The binder covered the outer face of a β-sheet in a PAS domain-containing protein from Lysobacter, along with the helix and loops beside it. This surface has a hydrophobic middle, with polar and charged residues around the rim. The binder was a 67-residue minibinder with three helices. None of these designs was made or assayed, so every structure and binding effect is a prediction.

Target sequence: MPMSTHTQESSAQVFARLADGGGSGTDDAVFRQAVMTARDGVVIARVVPGAPEHPIIFANPAFEQLTGYGATDILGQDCRFLQREDRDQASVAELRRAITRGESCLVVLRNYRKDGSMFWNELSLAPMRGADGRVWRYVGIQKDVSDRMPAP

Starting binder: FEADANGRFTRENVRELFRLGLGRPPSEAEVADYRRHLNRVAAARGRSAEQVFFLYLAIFRLAEALQ

A model of the two together, with the target as the first chain:
């Protein structure tokens, strides 16, 4: 951003004021804004011990735009909901193995928007572990790569 | 603010990313694997590796803050 755009207060100036008055919340606000404005779809899921479901607890606007689902449709769902009945893909098996092992993966799979249209989702999935080594969150980053996929 | 990601690829931020992701310090192999992954994502998305790194750090920090 050129300096002349500072006729309005810059993001840095806003954050400095908040840090002065609010303590550590300033860094979290910057991180939240970066996720909210990202062009890639972002989801965060909670890991329920002993359960196969990982309910989504956060989705950014790019994920809503990509999938056509709104926040009330997404929150609480397991991220497998985008696969609908199309569960026989090799990438789905790879994804399931990574989740069972608490590992990251990068796959390209067919997913389905709310309107039923298919898109190729490049999904980066990564676990977050606590100090005890247990997975307590999964993070998913999605990009529509349909225009890069070869025709079948 | 994506331009603010320049210079944020510091030792401290790398340690924080791995603390949030692994819960422990990474091996040299894990660091190399992660850098390769970042570079692939950066190339695929027309971004610098520093921008991609900051996005992952931001996501992990947000994820830690959520209940």
């Amino acid at each position: 951003m050129p300096m002349s755009t500072h006729t309005q207060e810059s993001s840095a100036q806003v954050f400095a004021r908040l840090a002065d008055g609010g303590g550590s919340g300033t860094d979290d606000a910057v991180f939240r804004q970066a996720v909210m404005t990202a062009r890639d779809g972002v989801v965060i899921a909670r890991v329920v011990p002993g359960a196969p479901e990982h309910p989504i607890i956060f989705a950014n606007p790019a994920f809503e735009q990509l999938t056509g689902y709104g926040a009330t449709d997404i929150l609480g769902q397991d991220c497998r909901f985008l696969q609908r009945e199309d569960r026989d893909q090799a990438s789905v098996a790879e994804l399931r193995r990574a989740i069972t092992r608490g590992e990251s993966c990068l796959v390209v799979l067919r997913n389905y928007r709310k309107d039923g249209s298919m898109f190729w989702n490049e999904l980066s999935l990564a676990p977050m572990r606590g100090a005890d080594g247990r997975v307590w969150r999964y993070v998913g980053i999605q990009k529509d790569v349909s225009d890069r996929m070869p025709a079948p | 603010f994506e331009a603010d990601a320049n210079g944020r690829f510091t030792r401290e931020n790398v340690r924080e990313l791995f603390r949030l992701g692994l819960g422990r310090p990474p091996s040299e192999a894990e660091v190399a694997d992660y850098r390769r992954h970042l570079n692939r994502v950066a190339a695929a998305r027309g971004r610098s590796a520093e921008q991609v790194f900051f996005l992952y750090l931001a996501i992990f920090r947000l994820a830690e803050a959520l209940q």

In the starting model, binder helix 3 laid I59, L62 and nearby side chains across target V35, V42, I44, F58, V139 and I141. At the rim, binder R45 formed salt bridges with target D40 and E122, and binder R61 formed one with target D28. Each mutant was built on, and compared with, the best design so far, which I call the template. Edits always refer to the binder.

## Mutant 1: R47Y

With R47Y, computed binding went up by a large margin. The arginine, in the loop before helix 3, had only grazed target R39, a residue of like charge. The tyrosine rested against target D40 and hydrogen-bonded to it, which suggests that a neutral ring with a hydroxyl suited this edge better.

The binder also settled into a different position. Its R24 and D33 gained hydrogen bonds to the backbone of target R129 and S104, respectively, and its E30 came against R129. It gave up the backbone hydrogen bond from G21 to target R129, and its F54 and I59 lost touch with target F31 and I44. The gain may therefore reflect the whole rearrangement. This mutant became the template.

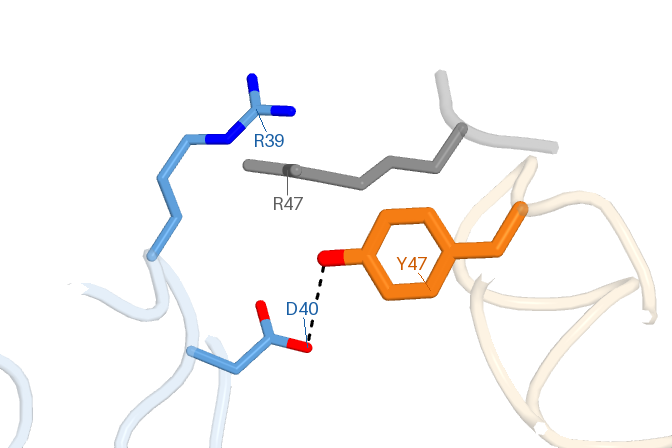
R47Y beside target R39 and D40, with the old side chain in gray, the new one in orange and target residues in blue. In every panel, a dashed line is a polar contact in that particular model; a bond that most other predictions lack is treated as absent in the text.

## Mutant 2: Y34F and R45H

The modelled interface deteriorated sharply when Y34F and R45H were combined. In helix 2, Y34 had leaned on target A126 and hydrogen-bonded to the backbone of P127. Phenylalanine lacks the hydroxyl and kept no lasting contact. Binder R45 had bridged target D40 and E122 while hydrogen-bonding to the backbone of E122 and I141. Histidine, shorter and mostly uncharged, stayed near target R39, D40 and K143 but formed neither salt bridge.

The binder moved as well, losing the contacts that its R24, E30 and D33 had gained in mutant 1. Both edits removed specific polar interactions, so either could have contributed. The template was kept.

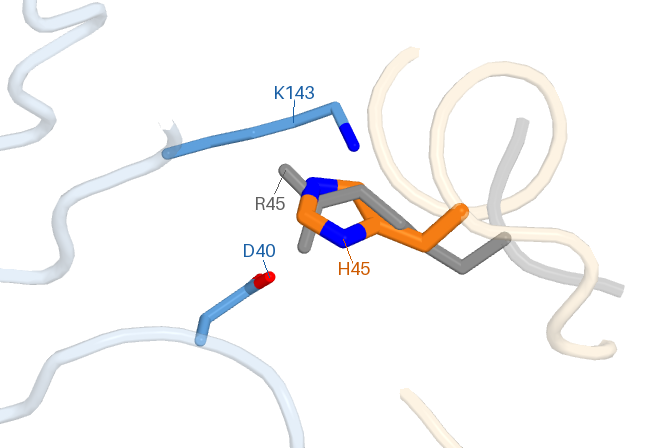
R45H with target D40 and K143, the old binder superimposed on the new pose.

## Mutant 3: L55F

L55F left predicted binding essentially unchanged. The leucine in helix 3 had touched target I141, and the larger ring also reached A38, D40 and V42. Meanwhile binder Y47 no longer lay closely against target D40, so one contact may simply have been traded for another. The edit was not carried forward.

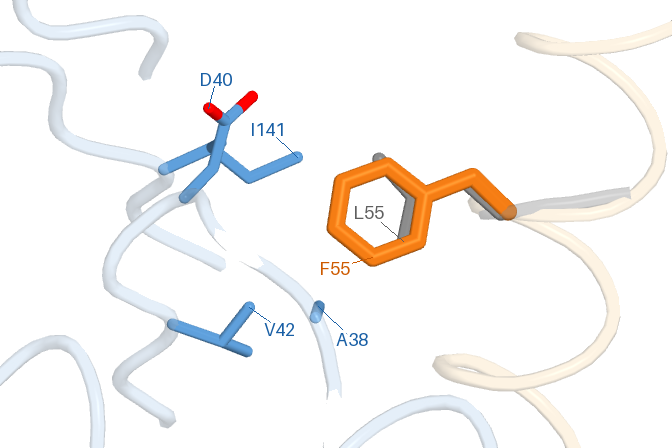
L55F among target A38, D40, V42 and I141.

## Mutant 4: A5R and Y34F

The pair A5R and Y34F ranked lower than the template. Position 5, in the binder's first loop, made no persistent contact as either alanine or arginine. F34 again lost the tyrosine's hold on target A126 and the P127 backbone, and the binder again shifted, releasing its R24, E30 and D33 contacts.

The repeated pattern points to the Y34 hydroxyl as an anchor for helix 2, although Y34F was never tried alone. Neither edit was kept.

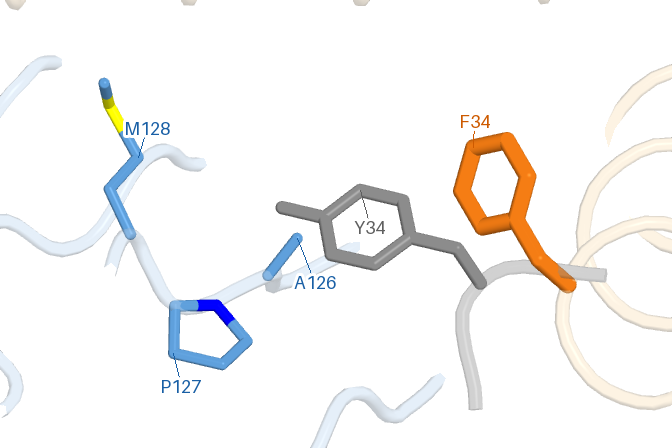
Y34F next to target A126, P127 and M128.

## Mutant 5: L62V

Computed binding held level with L62V. Leucine and valine at this helix 3 position both touched target R32, V35 and F58. The smaller hydrophobic side chain apparently covered the patch well enough, but it offered no advantage, and the template retained leucine.

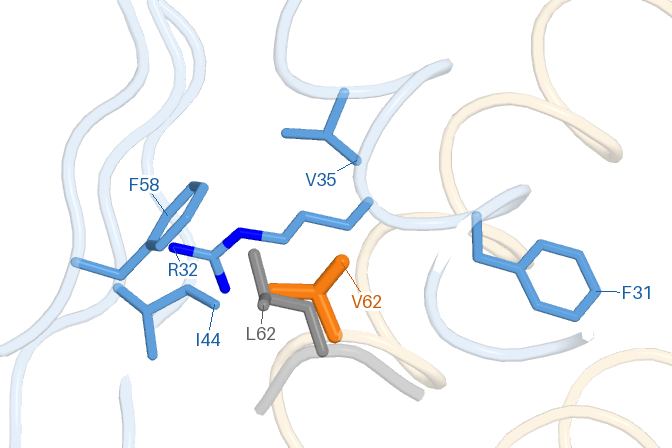
L62V surrounded by target F31, R32, V35, I44 and F58.

## Mutant 6: F54A and Y56D

Predicted binding was reduced by F54A together with Y56D, both in helix 3. F54 had rested on target F15, whereas alanine only brushed L18. Y56 had covered target I141 and hydrogen-bonded to S124, while aspartate lost that bond and hardly reached I141.

The binder changed position, exchanging its R24, E30 and D33 contacts for ones from L20 and G21 to the target's M128–R129 segment. Losing aromatic surface and placing a charge near an isoleucine are both plausible costs, but their shares cannot be separated. The template stayed as it was.

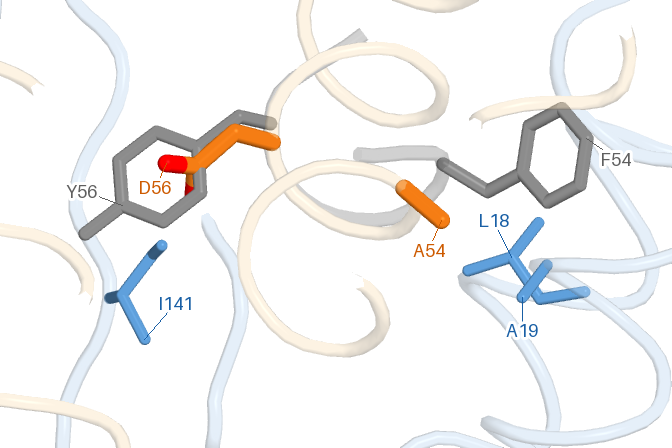
F54A and Y56D with target L18, A19 and I141, the old binder superimposed on the new pose.

## Mutant 7: R24W and R61M

When R24W and R61M were made together, computed binding went down. The loop residue R24 had hydrogen-bonded to the backbone of target R129, and tryptophan lay against G130 and A131 instead. In helix 3, R61 had run along target L18 and F31 and ended in a salt bridge with D28. Methionine kept only the F31 contact.

Binder I59 and A63 both gained contact with target I44, but this apparently did not repay the lost polar interactions. Both edits were dropped.

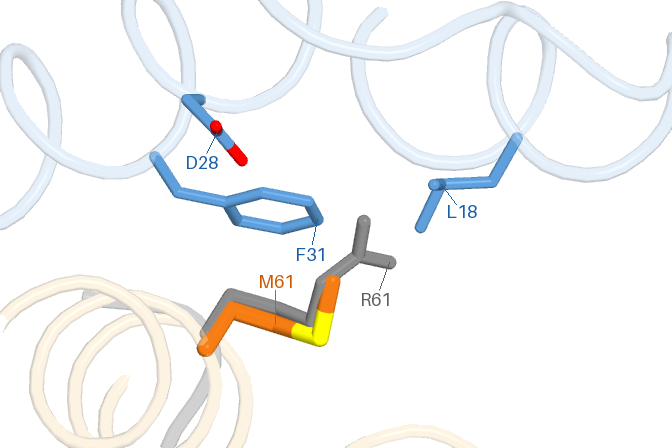
R61M alongside target L18, D28 and F31.

## Mutant 8: L57V

L57V made no appreciable difference to the modelled interface. Both side chains reached from helix 3 to the ring of target F31, so the extra length of leucine seemed unnecessary for that contact. The template was unchanged.

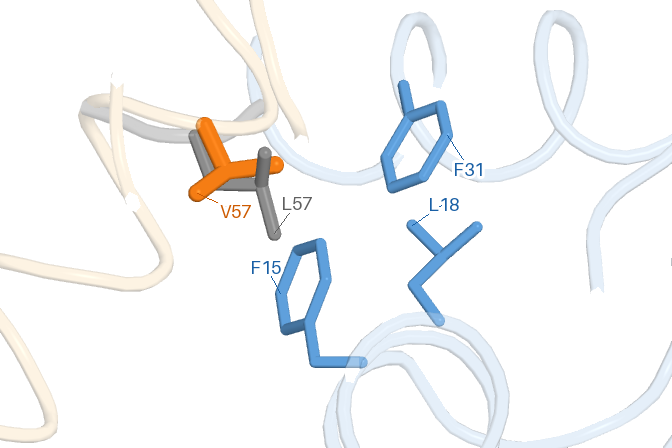
L57V near target F15, L18 and F31.

## Mutant 9: H37N

H37N ranked about even with the template. The histidine in helix 2 had touched target S104, C105, L106 and S124 and hydrogen-bonded to S124. Asparagine covered less surface but preserved the S104 contact and the hydrogen bond, which suggests that this bond mattered more than the ring's broader footprint. Histidine was retained.

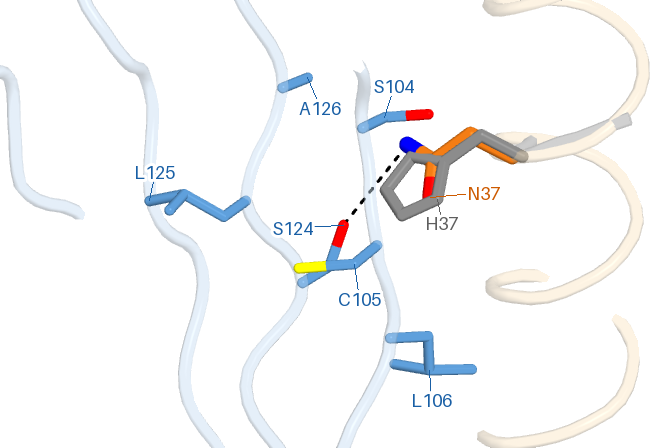
H37N facing target S104, C105, L106, S124, L125 and A126.

## Mutant 10: R61L and E64W

The modelled interface deteriorated with R61L and E64W in helix 3. Like methionine earlier, leucine at 61 kept target F31 but lost L18 and the D28 salt bridge. E64 had only skimmed target M128, W136 and R137, and tryptophan made firmer contact with W136. Binder A63 gained target I44 but lost its backbone hydrogen bond to R137.

Both mutants that replaced R61 with a neutral side chain ranked lower, consistent with a useful salt bridge, though each carried a second edit. This pair was discarded.

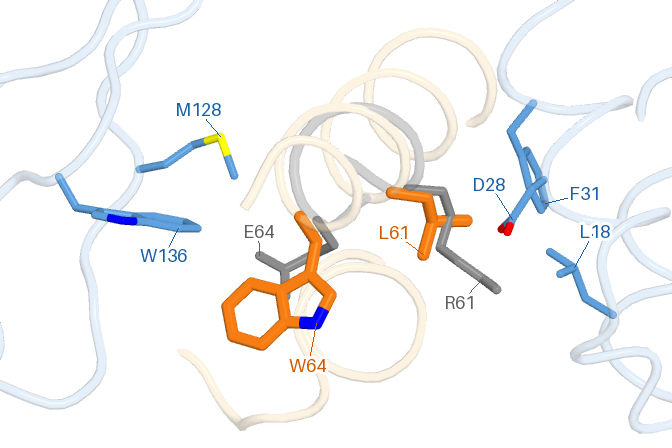
R61L and E64W with target L18, D28, F31, M128 and W136.

## Mutant 11: D33Y

On its own, D33Y reduced predicted binding. The aspartate in helix 2 had sat against target S104, hydrogen-bonding to both its side chain and its backbone. Tyrosine instead touched target P127 and hydrogen-bonded to R129. A compact carboxylate is well shaped to accept bonds from a serine hydroxyl and a backbone amide, and the new contacts were presumably a poor substitute. D33 stayed in the template.

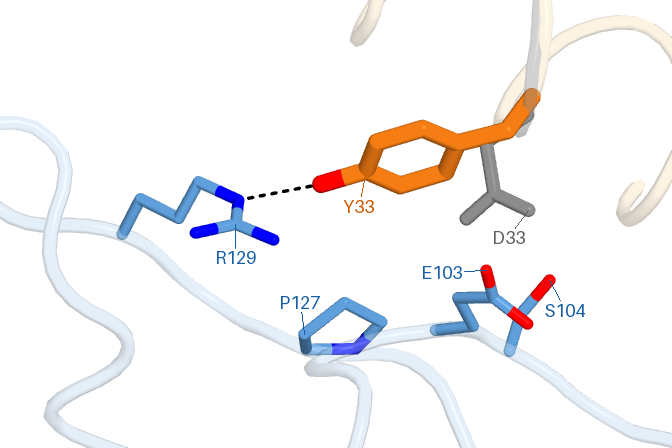
D33Y with target E103, S104, P127 and R129.

## Mutant 12: A63I

After A63I, computed binding was much the same. The alanine, late in helix 3, had touched target M128 and made a backbone hydrogen bond to R137. Isoleucine reached target I44, M128 and W136 but lacked that bond. Binder L22 and Q67 picked up target M128 and W136, respectively, while binder L66 lost target I57. These gains and losses seem to have cancelled, and the edit was not adopted.

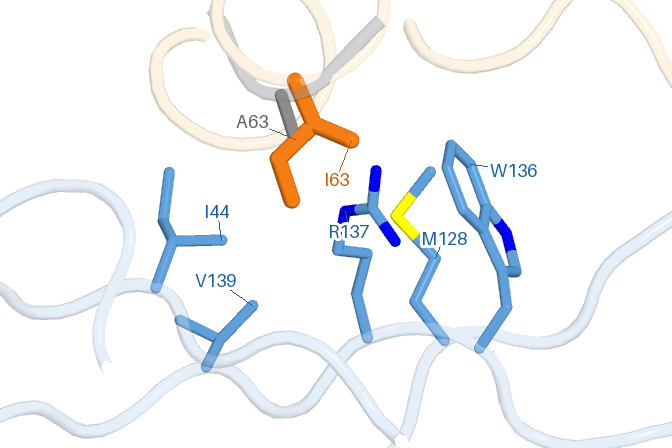
A63I among target I44, M128, W136, R137 and V139.

## Mutant 13: V41F and A65L

The modelled interface improved with V41F and A65L. In helix 2, V41 had scarcely reached target L106 and S124, whereas phenylalanine lay against S124 and I141. At the end of helix 3, A65 had made no regular contact, and leucine extended to target D28. Binder I59 regained target I44, while binder R40 lost a hydrogen bond to the backbone of target L106.

Both edits enlarged a side chain that had fallen short of the target, so filling gaps is a reasonable explanation, though neither can be credited separately. Both were carried into the new template.

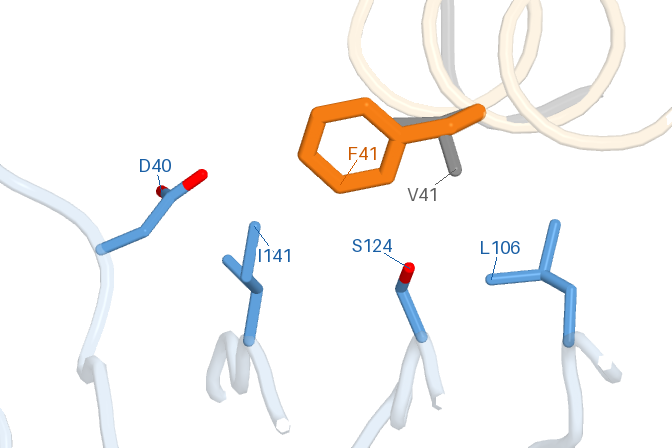
V41F with target D40, L106, S124 and I141.

## Mutant 14: D33K and I59K

D33K with I59K ranked far lower, and the binder could not be placed on the target with any confidence. The new contacts are therefore unknown. In the template, D33 had hydrogen-bonded to target S104, and I59 had sat in the hydrophobic middle among target V42, I44, V139 and I141.

Lysine at 59 would have put a charge among nonpolar side chains, and lysine at 33 could not have accepted hydrogen bonds as aspartate did. Either could be costly, and neither was kept.

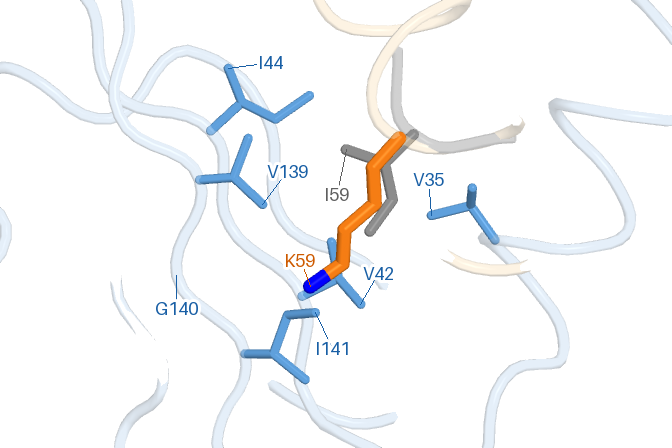
I59K with target V35, V42, I44, V139, G140 and I141, the mutant superimposed on the earlier design's pose.

## Mutant 15: A44S

Predicted binding was effectively unchanged by A44S. The alanine in helix 2 had lain just within reach of target L106, E122 and R148, and serine added a hydrogen bond to E122. A bond at the rim has to compete with water, which may explain why it brought no clear gain. The template kept alanine.

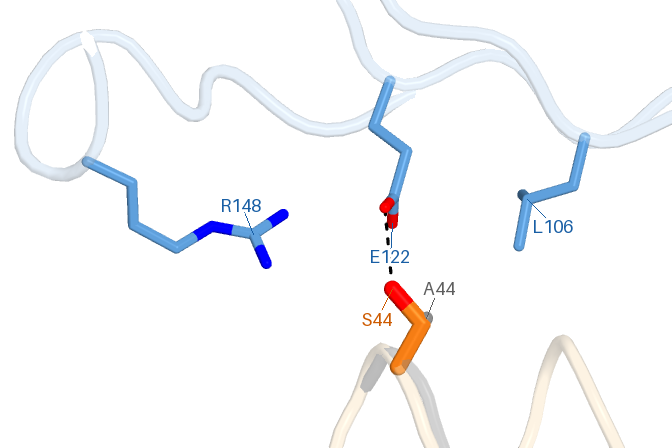
A44S near target L106, E122 and R148.

## Mutant 16: L55F

On the updated template, L55F again ranked about the same. Leucine had only light contact with target A38 and I141, and phenylalanine spread over A38, D40, V42 and I141. This time binder I59 lost target I44. As in mutant 3, the added contacts came with a loss elsewhere, and the edit was left out.

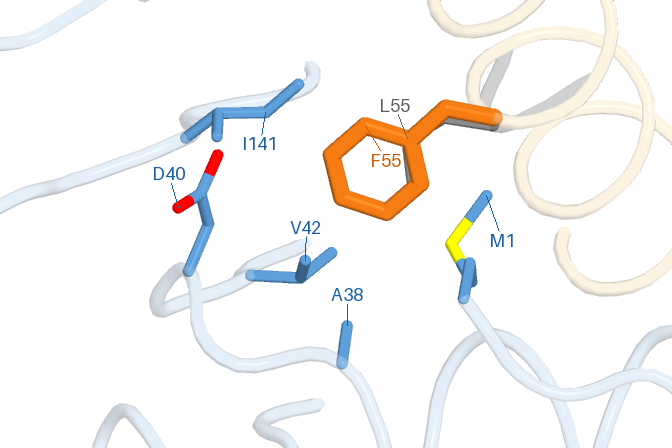
L55F with target M1, A38, D40, V42 and I141.

## The resulting design

The best design was mutant 13, carrying V41F, R47Y and A65L. It ranked far higher than the starting binder, and its interface was predicted with confidence.

Final binder: FEADANGRFTRENVRELFRLGLGRPPSEAEVADYRRHLNRFAAARGYSAEQVFFLYLAIFRLAELLQ

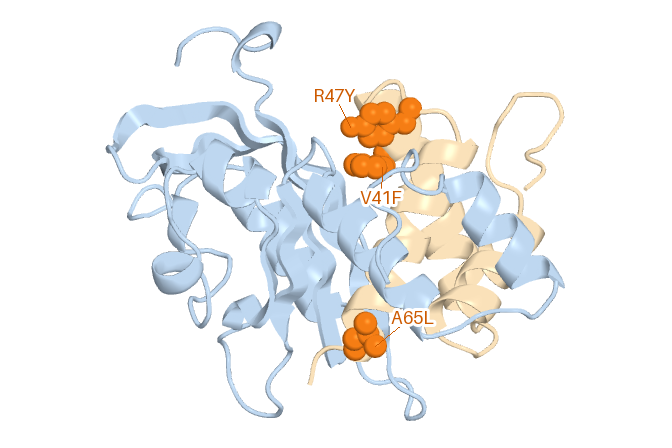
The whole final complex, with the target in pale blue, the binder in pale orange and side chains that differ from the start as orange spheres.

## What this target wants

The predictions favor a hydrophobic center held by well-matched polar contacts. Binder I59 covered target V42, I44, V139 and I141, with L62 and L66 extending the patch to F58 and the aromatic Y56 and F41 flanking I141. The best design also had leucine at 65, reaching target D28.

Around that center, the models favor tyrosine at binder position 47 for target D40 and aspartate at 33 for target S104, both supported by single edits. Paired edits suggest keeping binder Y34 for the target's P127 backbone, R24 for its R129 backbone, R45 for its D40 and E122, and R61 for its D28. Position 37 accepted either of two side chains that hydrogen-bonded to target S124.

Valine at binder 57 or 62, serine at 44 and larger hydrophobic residues at 55 or 63 were tolerated without predicted benefit. The changes to avoid appear to be putting charge into the hydrophobic center, stripping the aromatic rings from helix 3, and trading the rim's hydrogen bonds or salt bridges for hydrophobic contact.